Substitutions in a minibinder against bacterial oligoendopeptidase F

Target sequence: MENDIKKLDSFKGHLHTSSHTLLNCLLLEEELLMTLTKLYSYASLKESTDRTNPSIQANSSKISALWTKVHTALSFIHNEILIFGEGTIEKYLTEETKLEPFRKSLLEILQKRQHTLHPLQ

Starting binder, 92 residues: SKEKLARIKAMRELAKDIREVIKTAESSEEVKRRVNEVFEKNKEIIEAVPALKLRKKYAKQFLQIAGPRMQKVFMKEFVKVINFLIEQEKAS

Structure prediction before any mutation:
């Protein structure tokens, strides 16, 4: 987990470099989110079997702190995609078929930008 | 007992409602909204079962940072937790 968060720092400011760079960052994001999913599942089941154990309470606090850390570490991805040049996401999706699972997420980010900048003047 | 069967039925209903969101929701905002609606509808069983109460807390955190693909993955794992709890109830 911590090594993956550190790897995210190497991507900051670079997502526009190529479709390959964007892909690798998004794959790392999914690895982090999958790890959180597994930790949440473990903590949920552990609570059902031993809810009075102080060790379980300490794990819940650690998981909440980890969520905050991951949330903060991932925030640059949305911000950098928002400043992509017009048509870049569609170009990347054409160039790199492995980006297809991310299409909906990417277009949602861009849709919010378009709503904010829509020419209703 | 009747209470045990009632808890099993309520957990099955929760799982069914979550699966419907997974199958039909089309955006991250729709997933977030409909998951909250499911949590309100099924509030009684969620508050009665510590693992579900905790899982609801984690869902609210996770859905804030994930896109719709990973949101659905997380909610599929939520259903797996529910099914595990149902089997525990049946075995006890």
């Amino acid at each position: 987990m911590e090594n993956d968060i550190k790897k995210l720092d190497s991507f900051k400011g670079h997502l526009h470099t190529s479709s390959h760079t964007l892909l690798n960052c998004l794959l790392l994001e999914e690895e982090l989110l999958m790890t959180l999913t597994k930790l949440y599942s473990y903590a949920s089941l552990k609570e059902s079997t031993d809810r009075t154990n102080p060790s379980i309470q300490a794990n819940s606090s650690k998981i909440s702190a980890l969520w905050t850390k991951v949330h903060t570490a991932l925030s640059f991805i949305h911000n950098e995609i928002l400043i992509f040049g017009e048509g870049t996401i569609e170009k990347y999706l054409t160039e790199e078929t492995k980006l297809e699972p991310f299409r909906k997420s990417l277009l949602e980010i861009l849709q919010k930008r378009q709503h904010t900048l829509h020419p209703l003047q | 007992s009747k209470e045990k069967l009632a808890r099993i039925k309520a957990m099955r209903e929760l799982a069914k409602d979550i699966r419907e969101v997974i199958k039909t929701a089309e955006s991250s905002e729709e997933v977030k909204r409909r998951v909250n609606e499911v949590f309100e509808k099924n509030k009684e069983i969620i508050e009665a079962v510590p693992a579900l109460k905790l899982r609801k807390k984690y869902a609210k955190q996770f859905l804030q940072i994930a896109g719709p693909r990973m949101q659905k993955v997380f909610m599929k794992e939520f259903v797996k937790v529910i099914n595990f709890l149902i089997e525990q109830e049946k075995a006890s």

The site was largely helical. Binder helices 3 and 4 covered a surface formed by target Leu33, Met34, Leu36, Tyr40, Leu45 and Trp67, interspersed with small polar side chains such as target Thr37, Ser41 and Ser44. Binder helix 2 reached target Glu108. All structures and effects on binding were computed rather than measured, each outcome being a judgment of a modelled interface.

1. Histidine in place of Ser27, phenylalanine in place of Gln61 and lysine in place of Phe74 were strongly disfavored by the calculation. No reliable complex emerged. In the parent sequence, Gln61 on helix 3 had hydrogen-bonded to target Tyr40, and Phe74 on helix 4 had rested against the same residue. Disturbing both may have been costly, but the substitutions could not be judged separately.

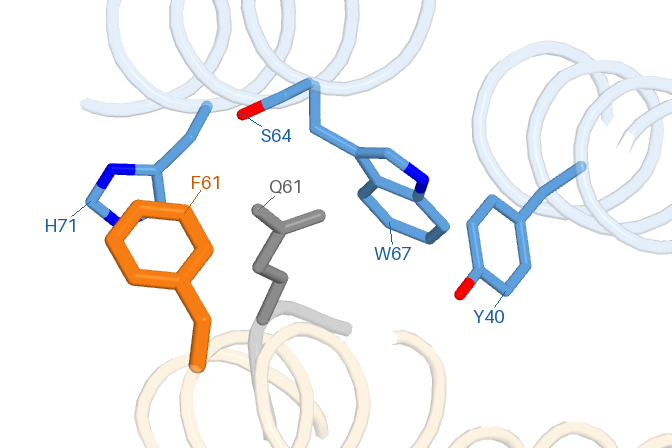
Phenylalanine (orange) in place of Gln61 (gray), with target Tyr40, Ser64, Trp67 and His71 in blue. Here and below, any dashes link polar atoms that lie close in one sampled model; the text goes by what most predictions agree on, which may be fewer bonds.

2. With phenylalanine in place of Ile18, predicted affinity rose, and the variant became the parent sequence. Neither side chain at this helix 1 position kept contact with the target, although binder Gln64 gained packing against target Trp67. The benefit was presumably indirect, perhaps from the larger ring adjusting how the binder's helices fitted together.

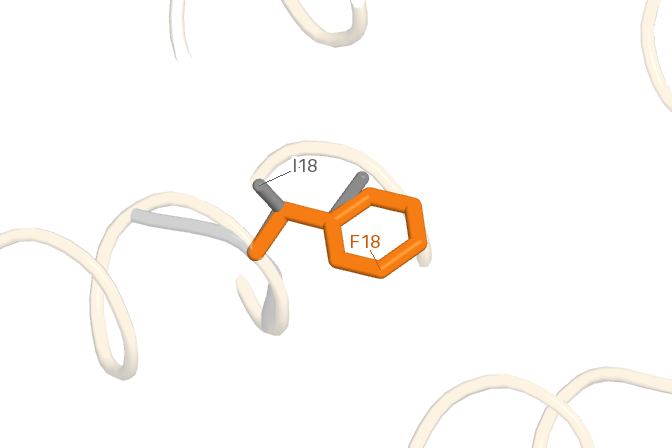
Phenylalanine in place of Ile18, with no target residue near enough to draw.

3. Threonine in place of Ser27 and glutamate in place of Lys43 were predicted to be beneficial, and both were carried forward. Loop position 27 still only grazed target Glu108, and position 43 on helix 2 stayed off the interface. Target Glu108 lost its packing with binder Pro68 and gained a backbone hydrogen bond from binder Glu29, despite their like charges. These mixed shifts did not clearly explain the gain.

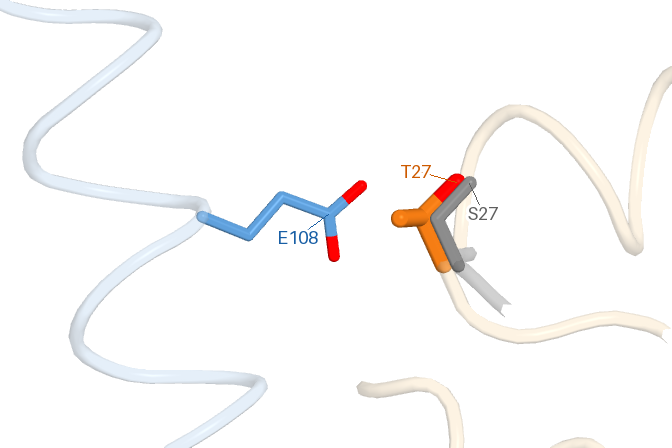
Threonine in place of Ser27, beside target Glu108.

4. Alanine in place of Glu29, tryptophan in place of Arg55 and arginine in place of Phe62 made predicted affinity fall sharply. The binder could no longer be placed with confidence. Glu29 on helix 2 had formed a salt bridge with target Lys112, while on helix 3 Arg55 had hydrogen-bonded to target Ser41 and Phe62 had covered target Leu33, Leu36 and Tyr40. Putting a charge in that nonpolar patch was one plausible cause among several.

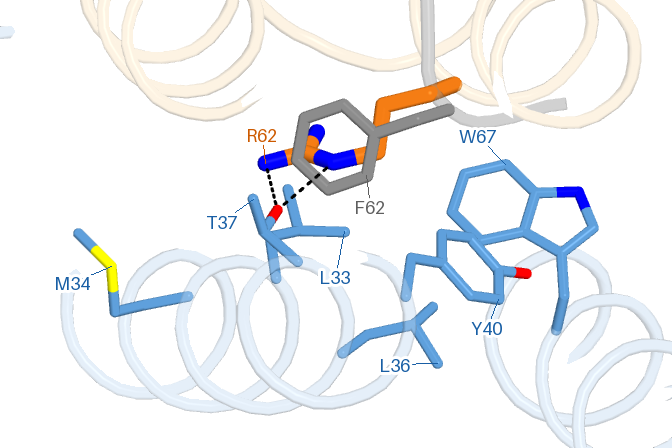
Arginine in place of Phe62, near target Leu33, Leu36 and Tyr40.

5. Alanine in place of Lys57 with phenylalanine in place of Gln61 was predicted to be highly deleterious. Both lay on helix 3. Alanine gave up lysine's hydrogen bonds to target Ser60 and Ser64. Phenylalanine still leaned on target Trp67, but its ring could not reproduce glutamine's bonds to target Tyr40 and Ser64, suggesting that this stretch needed polar partners.

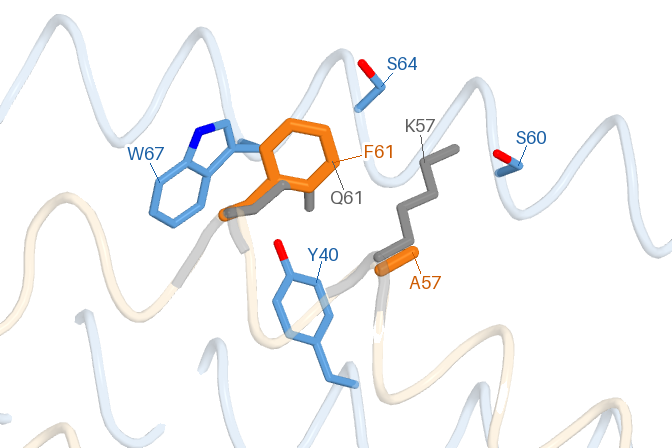
Phenylalanine in place of Gln61 and alanine in place of Lys57, with target Tyr40, Ser60, Ser64 and Trp67.

6. For threonine in place of Arg55, leucine in place of Phe62 and tyrosine in place of Phe74, predicted affinity was much lower. The short threonine lost the hydrogen bonds to target Ser41 and the target Tyr40 backbone. Leu62 kept target Leu36 and Tyr40 but released Leu33, while Tyr74 moved from target Tyr40 to Leu33 and Thr37. Poorer coverage of target Tyr40 may have contributed.

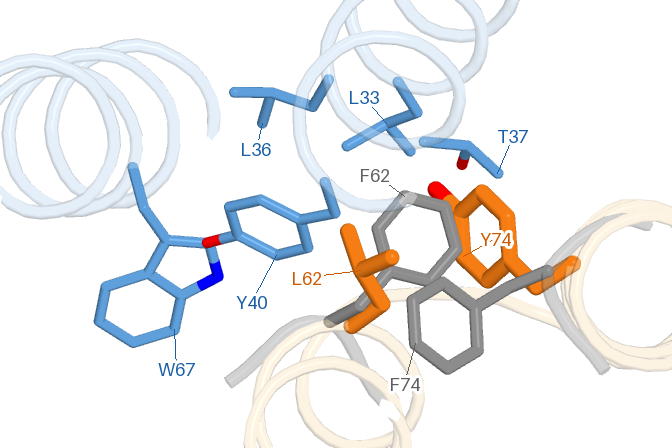
Leucine in place of Phe62 and tyrosine in place of Phe74, with target Leu33, Leu36, Thr37 and Tyr40.

7. Methionine in place of Lys57, isoleucine in place of Phe62 and aspartate in place of Glu77 were disfavored by the calculation. Methionine lost the bonds to target Ser60 and Ser64, isoleucine no longer reached target Leu36, and binder Arg55 lost its bond to target Ser41. Asp77 on helix 4 preserved glutamate's contacts, so the other two substitutions seemed likelier causes.

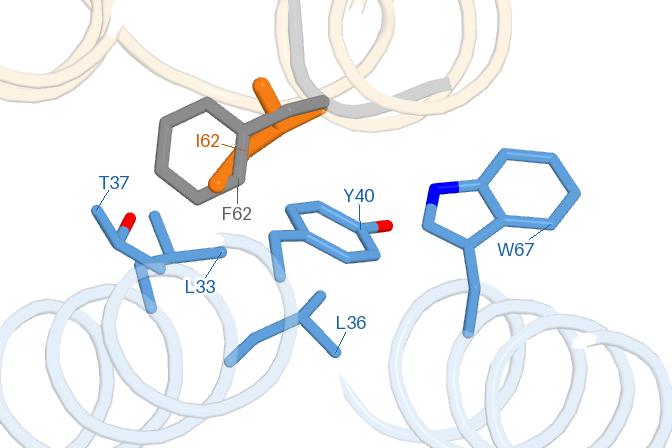
Isoleucine in place of Phe62, with target Leu33, Leu36 and Tyr40.

8. With leucine in place of Ala51, arginine in place of Leu54 and isoleucine in place of Ala66, predicted affinity fell steeply. The original residues, on helix 3 and the following loop, had only brushed the target. Larger side chains may have crowded the interface, though there was no dependable complex in which to check.

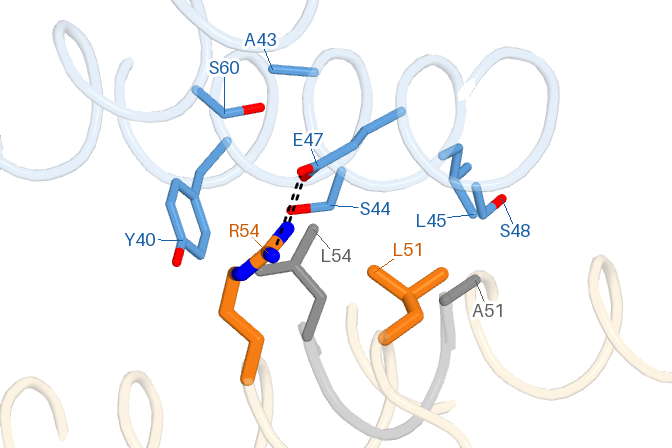
Arginine in place of Leu54 and leucine in place of Ala51, near target Ala43, Ser44, Glu47 and Ser60.

9. Tryptophan in place of Ala66 and valine in place of Met70 were strongly disfavored by the calculation. The loop tryptophan settled against target Leu33, but valine on helix 4 lacked methionine's reach to target Glu30 and Met34. Binder Tyr58 also lost packing, and binder Gln61 lost its bond to target Tyr40, suggesting that helix 3 had been displaced.

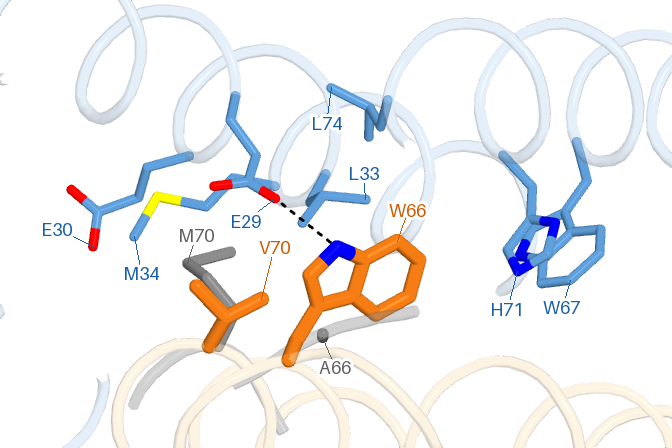
Valine in place of Met70 and tryptophan in place of Ala66, with target Glu30, Leu33, Met34 and Trp67.

10. Alanine in place of Pro50, valine in place of Phe74 and isoleucine in place of Phe84 gave far lower predicted affinity. Ala50 on helix 3 gained contact with target Arg51, and Ile84 on helix 4 kept target Leu45. The small Val74, however, lost target Tyr40, as did the hydrogen bond from binder Arg55. Those losses offered the most direct interpretation, though no substitution was isolated.

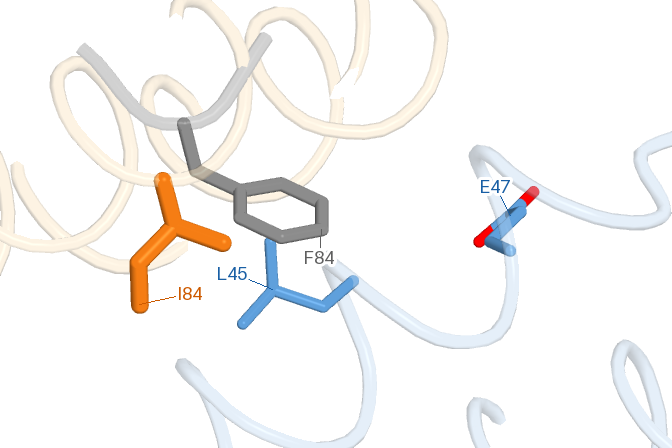
Isoleucine in place of Phe84, with target Leu45 and Glu47.

11. With glutamine in place of Arg55 and glycine in place of Met70, predicted affinity fell. Glutamine retained the bond to target Ser41 and packing on Ser44 but let go of Tyr40. Glycine removed all of methionine's packing on target Glu30, Leu33 and Met34, and its flexibility may also have loosened helix 4.

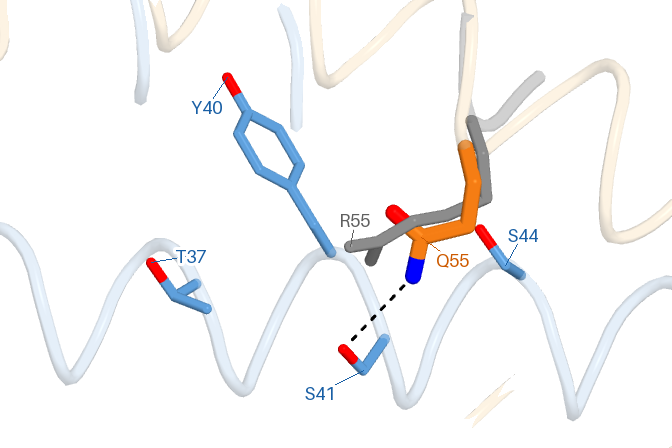
Glutamine in place of Arg55, with target Thr37, Tyr40, Ser41 and Ser44.

12. Tryptophan in place of Pro50 was predicted to be strongly deleterious. Proline had made no lasting target contact, tryptophan only skimmed target Glu47, and binder Gln64 slipped off target Trp67. These small changes did not account for so large an effect.

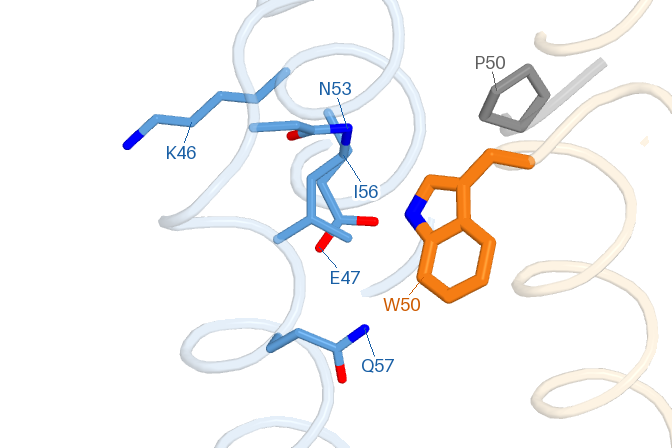
Tryptophan in place of Pro50, near target Lys46, Glu47 and Asn53.

13. Phenylalanine in place of Tyr58 and glutamate in place of Gln64 were predicted to be neutral, and the parent sequence was retained. On helix 3, Phe58 packed against target Tyr40, Ala43 and Ile63 just as tyrosine had, suggesting that the hydroxyl was dispensable. Glu64 kept only a faint contact with target Trp67, at no evident cost.

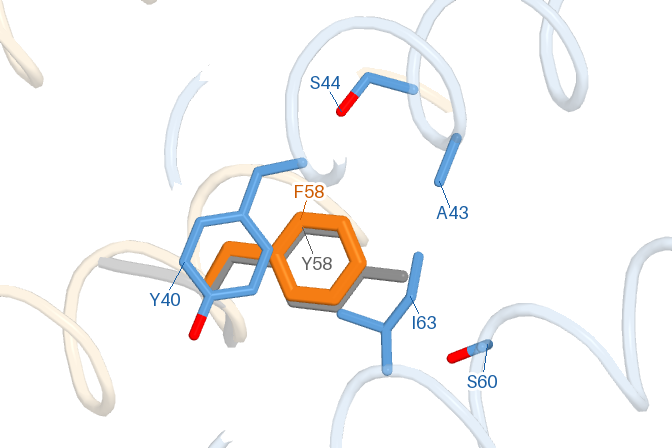
Phenylalanine in place of Tyr58, with target Tyr40, Ala43 and Ile63.

14. Isoleucine in place of Gln61 lowered predicted affinity greatly. Packing on target Trp67 survived, but the position's hydrogen bonds disappeared, and binder Phe62 came away from target Leu36 and Tyr40. This single substitution implied that glutamine's polar amide helped seat helix 3, consistent with both variants that carried phenylalanine here.

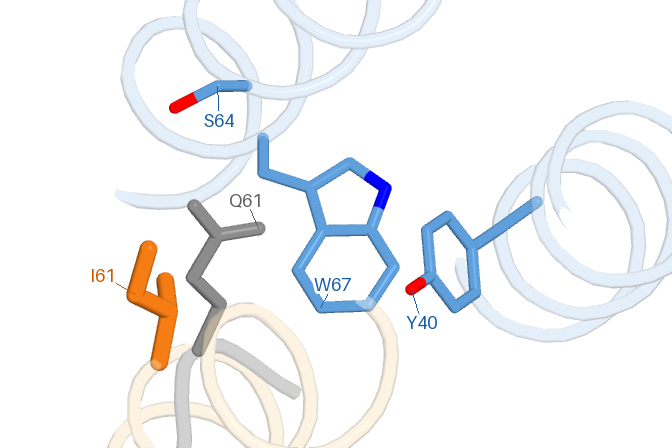
Isoleucine in place of Gln61, with target Tyr40, Ser64 and Trp67.

15. Histidine in place of Arg55, isoleucine in place of Phe74 and serine in place of Glu77 were heavily disfavored by the calculation. His55 bonded to target Ser44 instead of Ser41 and the Tyr40 backbone, Ile74 scarcely reached the target, and Ser77 lost packing on target Thr37. Binder Gln61 also lost its bond to target Tyr40, again pointing to disruption around that residue.

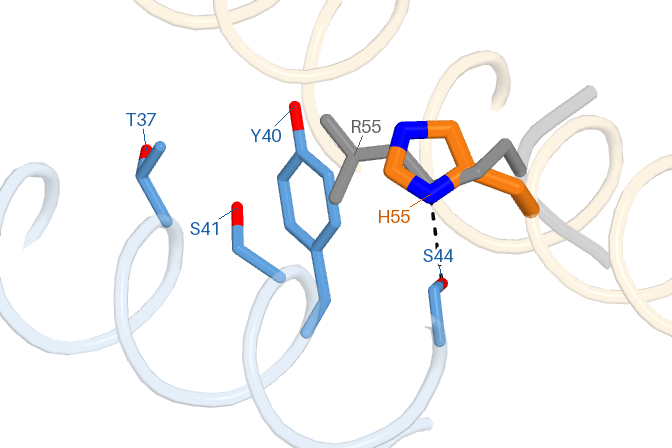
Histidine in place of Arg55, with target Tyr40, Ser41 and Ser44.

16. Glutamine in place of Arg55, serine in place of Gln64 and isoleucine in place of Met75 were favored by the calculation and entered the parent sequence. Gln55 held target Ser41 and Ser44, Ser64 hardly met target Trp67, and position 75 on helix 4 remained off the interface. New packing of binder Leu54 on target Ser44 and binder Leu85 on target Leu45 may have supplied the gain. Since glutamine was tolerated here, glycine was the likelier liability in variant 11.

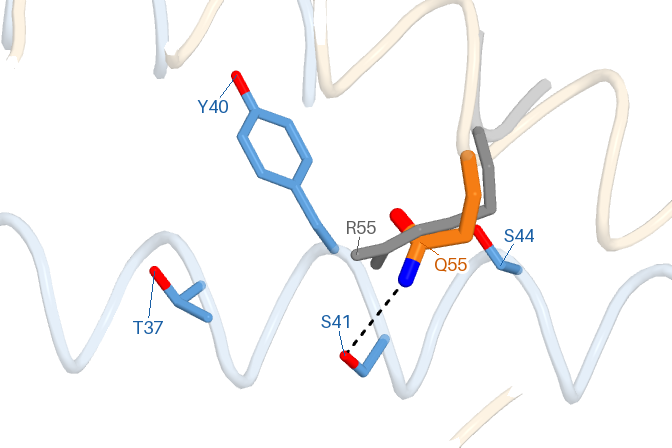
Glutamine in place of Arg55, beside target Tyr40, Ser41 and Ser44.

17. With leucine in place of Pro68 and valine in place of Leu85, predicted affinity was essentially unchanged, and neither was kept. Early in helix 4, Leu68 packed against target Lys104 and made a backbone hydrogen bond to target Ser105. Farther along, the shorter Val85 nearly lost target Leu45, so the effects may have cancelled.

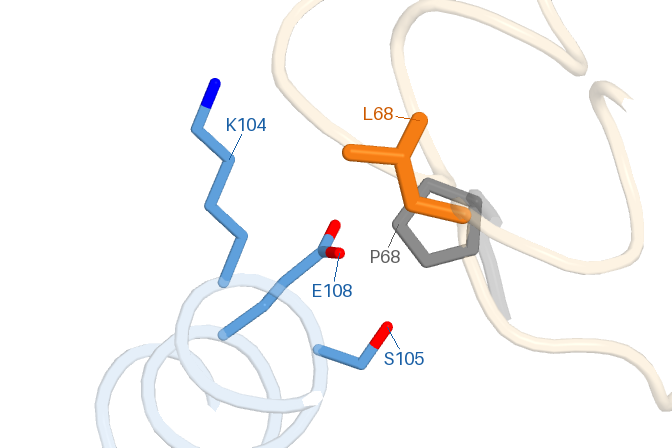
Leucine in place of Pro68, with target Lys104, Ser105 and Glu108.

Variant 16 was the best design, with a confidently modelled interface and much higher predicted affinity than the start. It carried Phe18, Thr27, Glu43, Gln55, Ser64 and Ile75.

Final sequence: SKEKLARIKAMRELAKDFREVIKTAETSEEVKRRVNEVFEKNEEIIEAVPALKLQKKYAKQFLSIAGPRMQKVFIKEFVKVINFLIEQEKAS

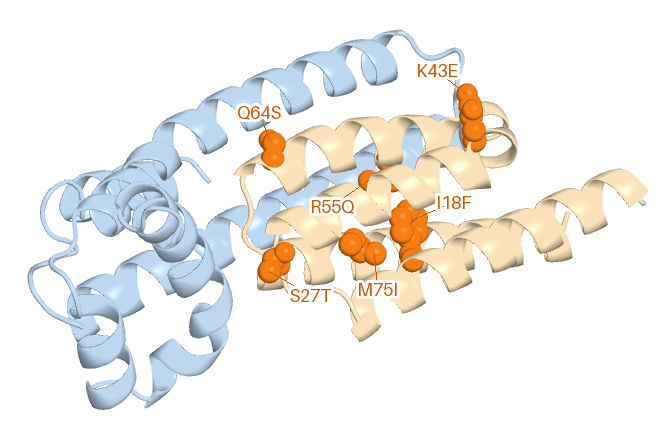
The final complex, with the target pale blue, the binder pale orange and side chains that differ from the start as orange spheres.

The predictions favored a binder that surrounded target Tyr40 with aromatic rings: tyrosine or phenylalanine at binder position 58, and phenylalanine at 62 and 74. They also favored a long nonpolar methionine at 70, reaching target Leu33 and Met34, although the evidence for these positions came from combined substitutions. Nonpolar binder residues 81, 84 and 85 covered target Leu45 in the best design.

Among polar contacts, the calculation preferred glutamine at binder position 61, bonded to target Tyr40, and glutamine or arginine at 55, long enough to bond to target Ser41. Lysine at 57 was probably also worth keeping. Variants with nonpolar residues at 61, shorter ones at 70, nonaromatic ones at 62 or 74, tryptophan at 50 or added bulk at 66 were disfavored. Predicted gains came with the central packing preserved and most substitutions at the rim of the interface or away from it.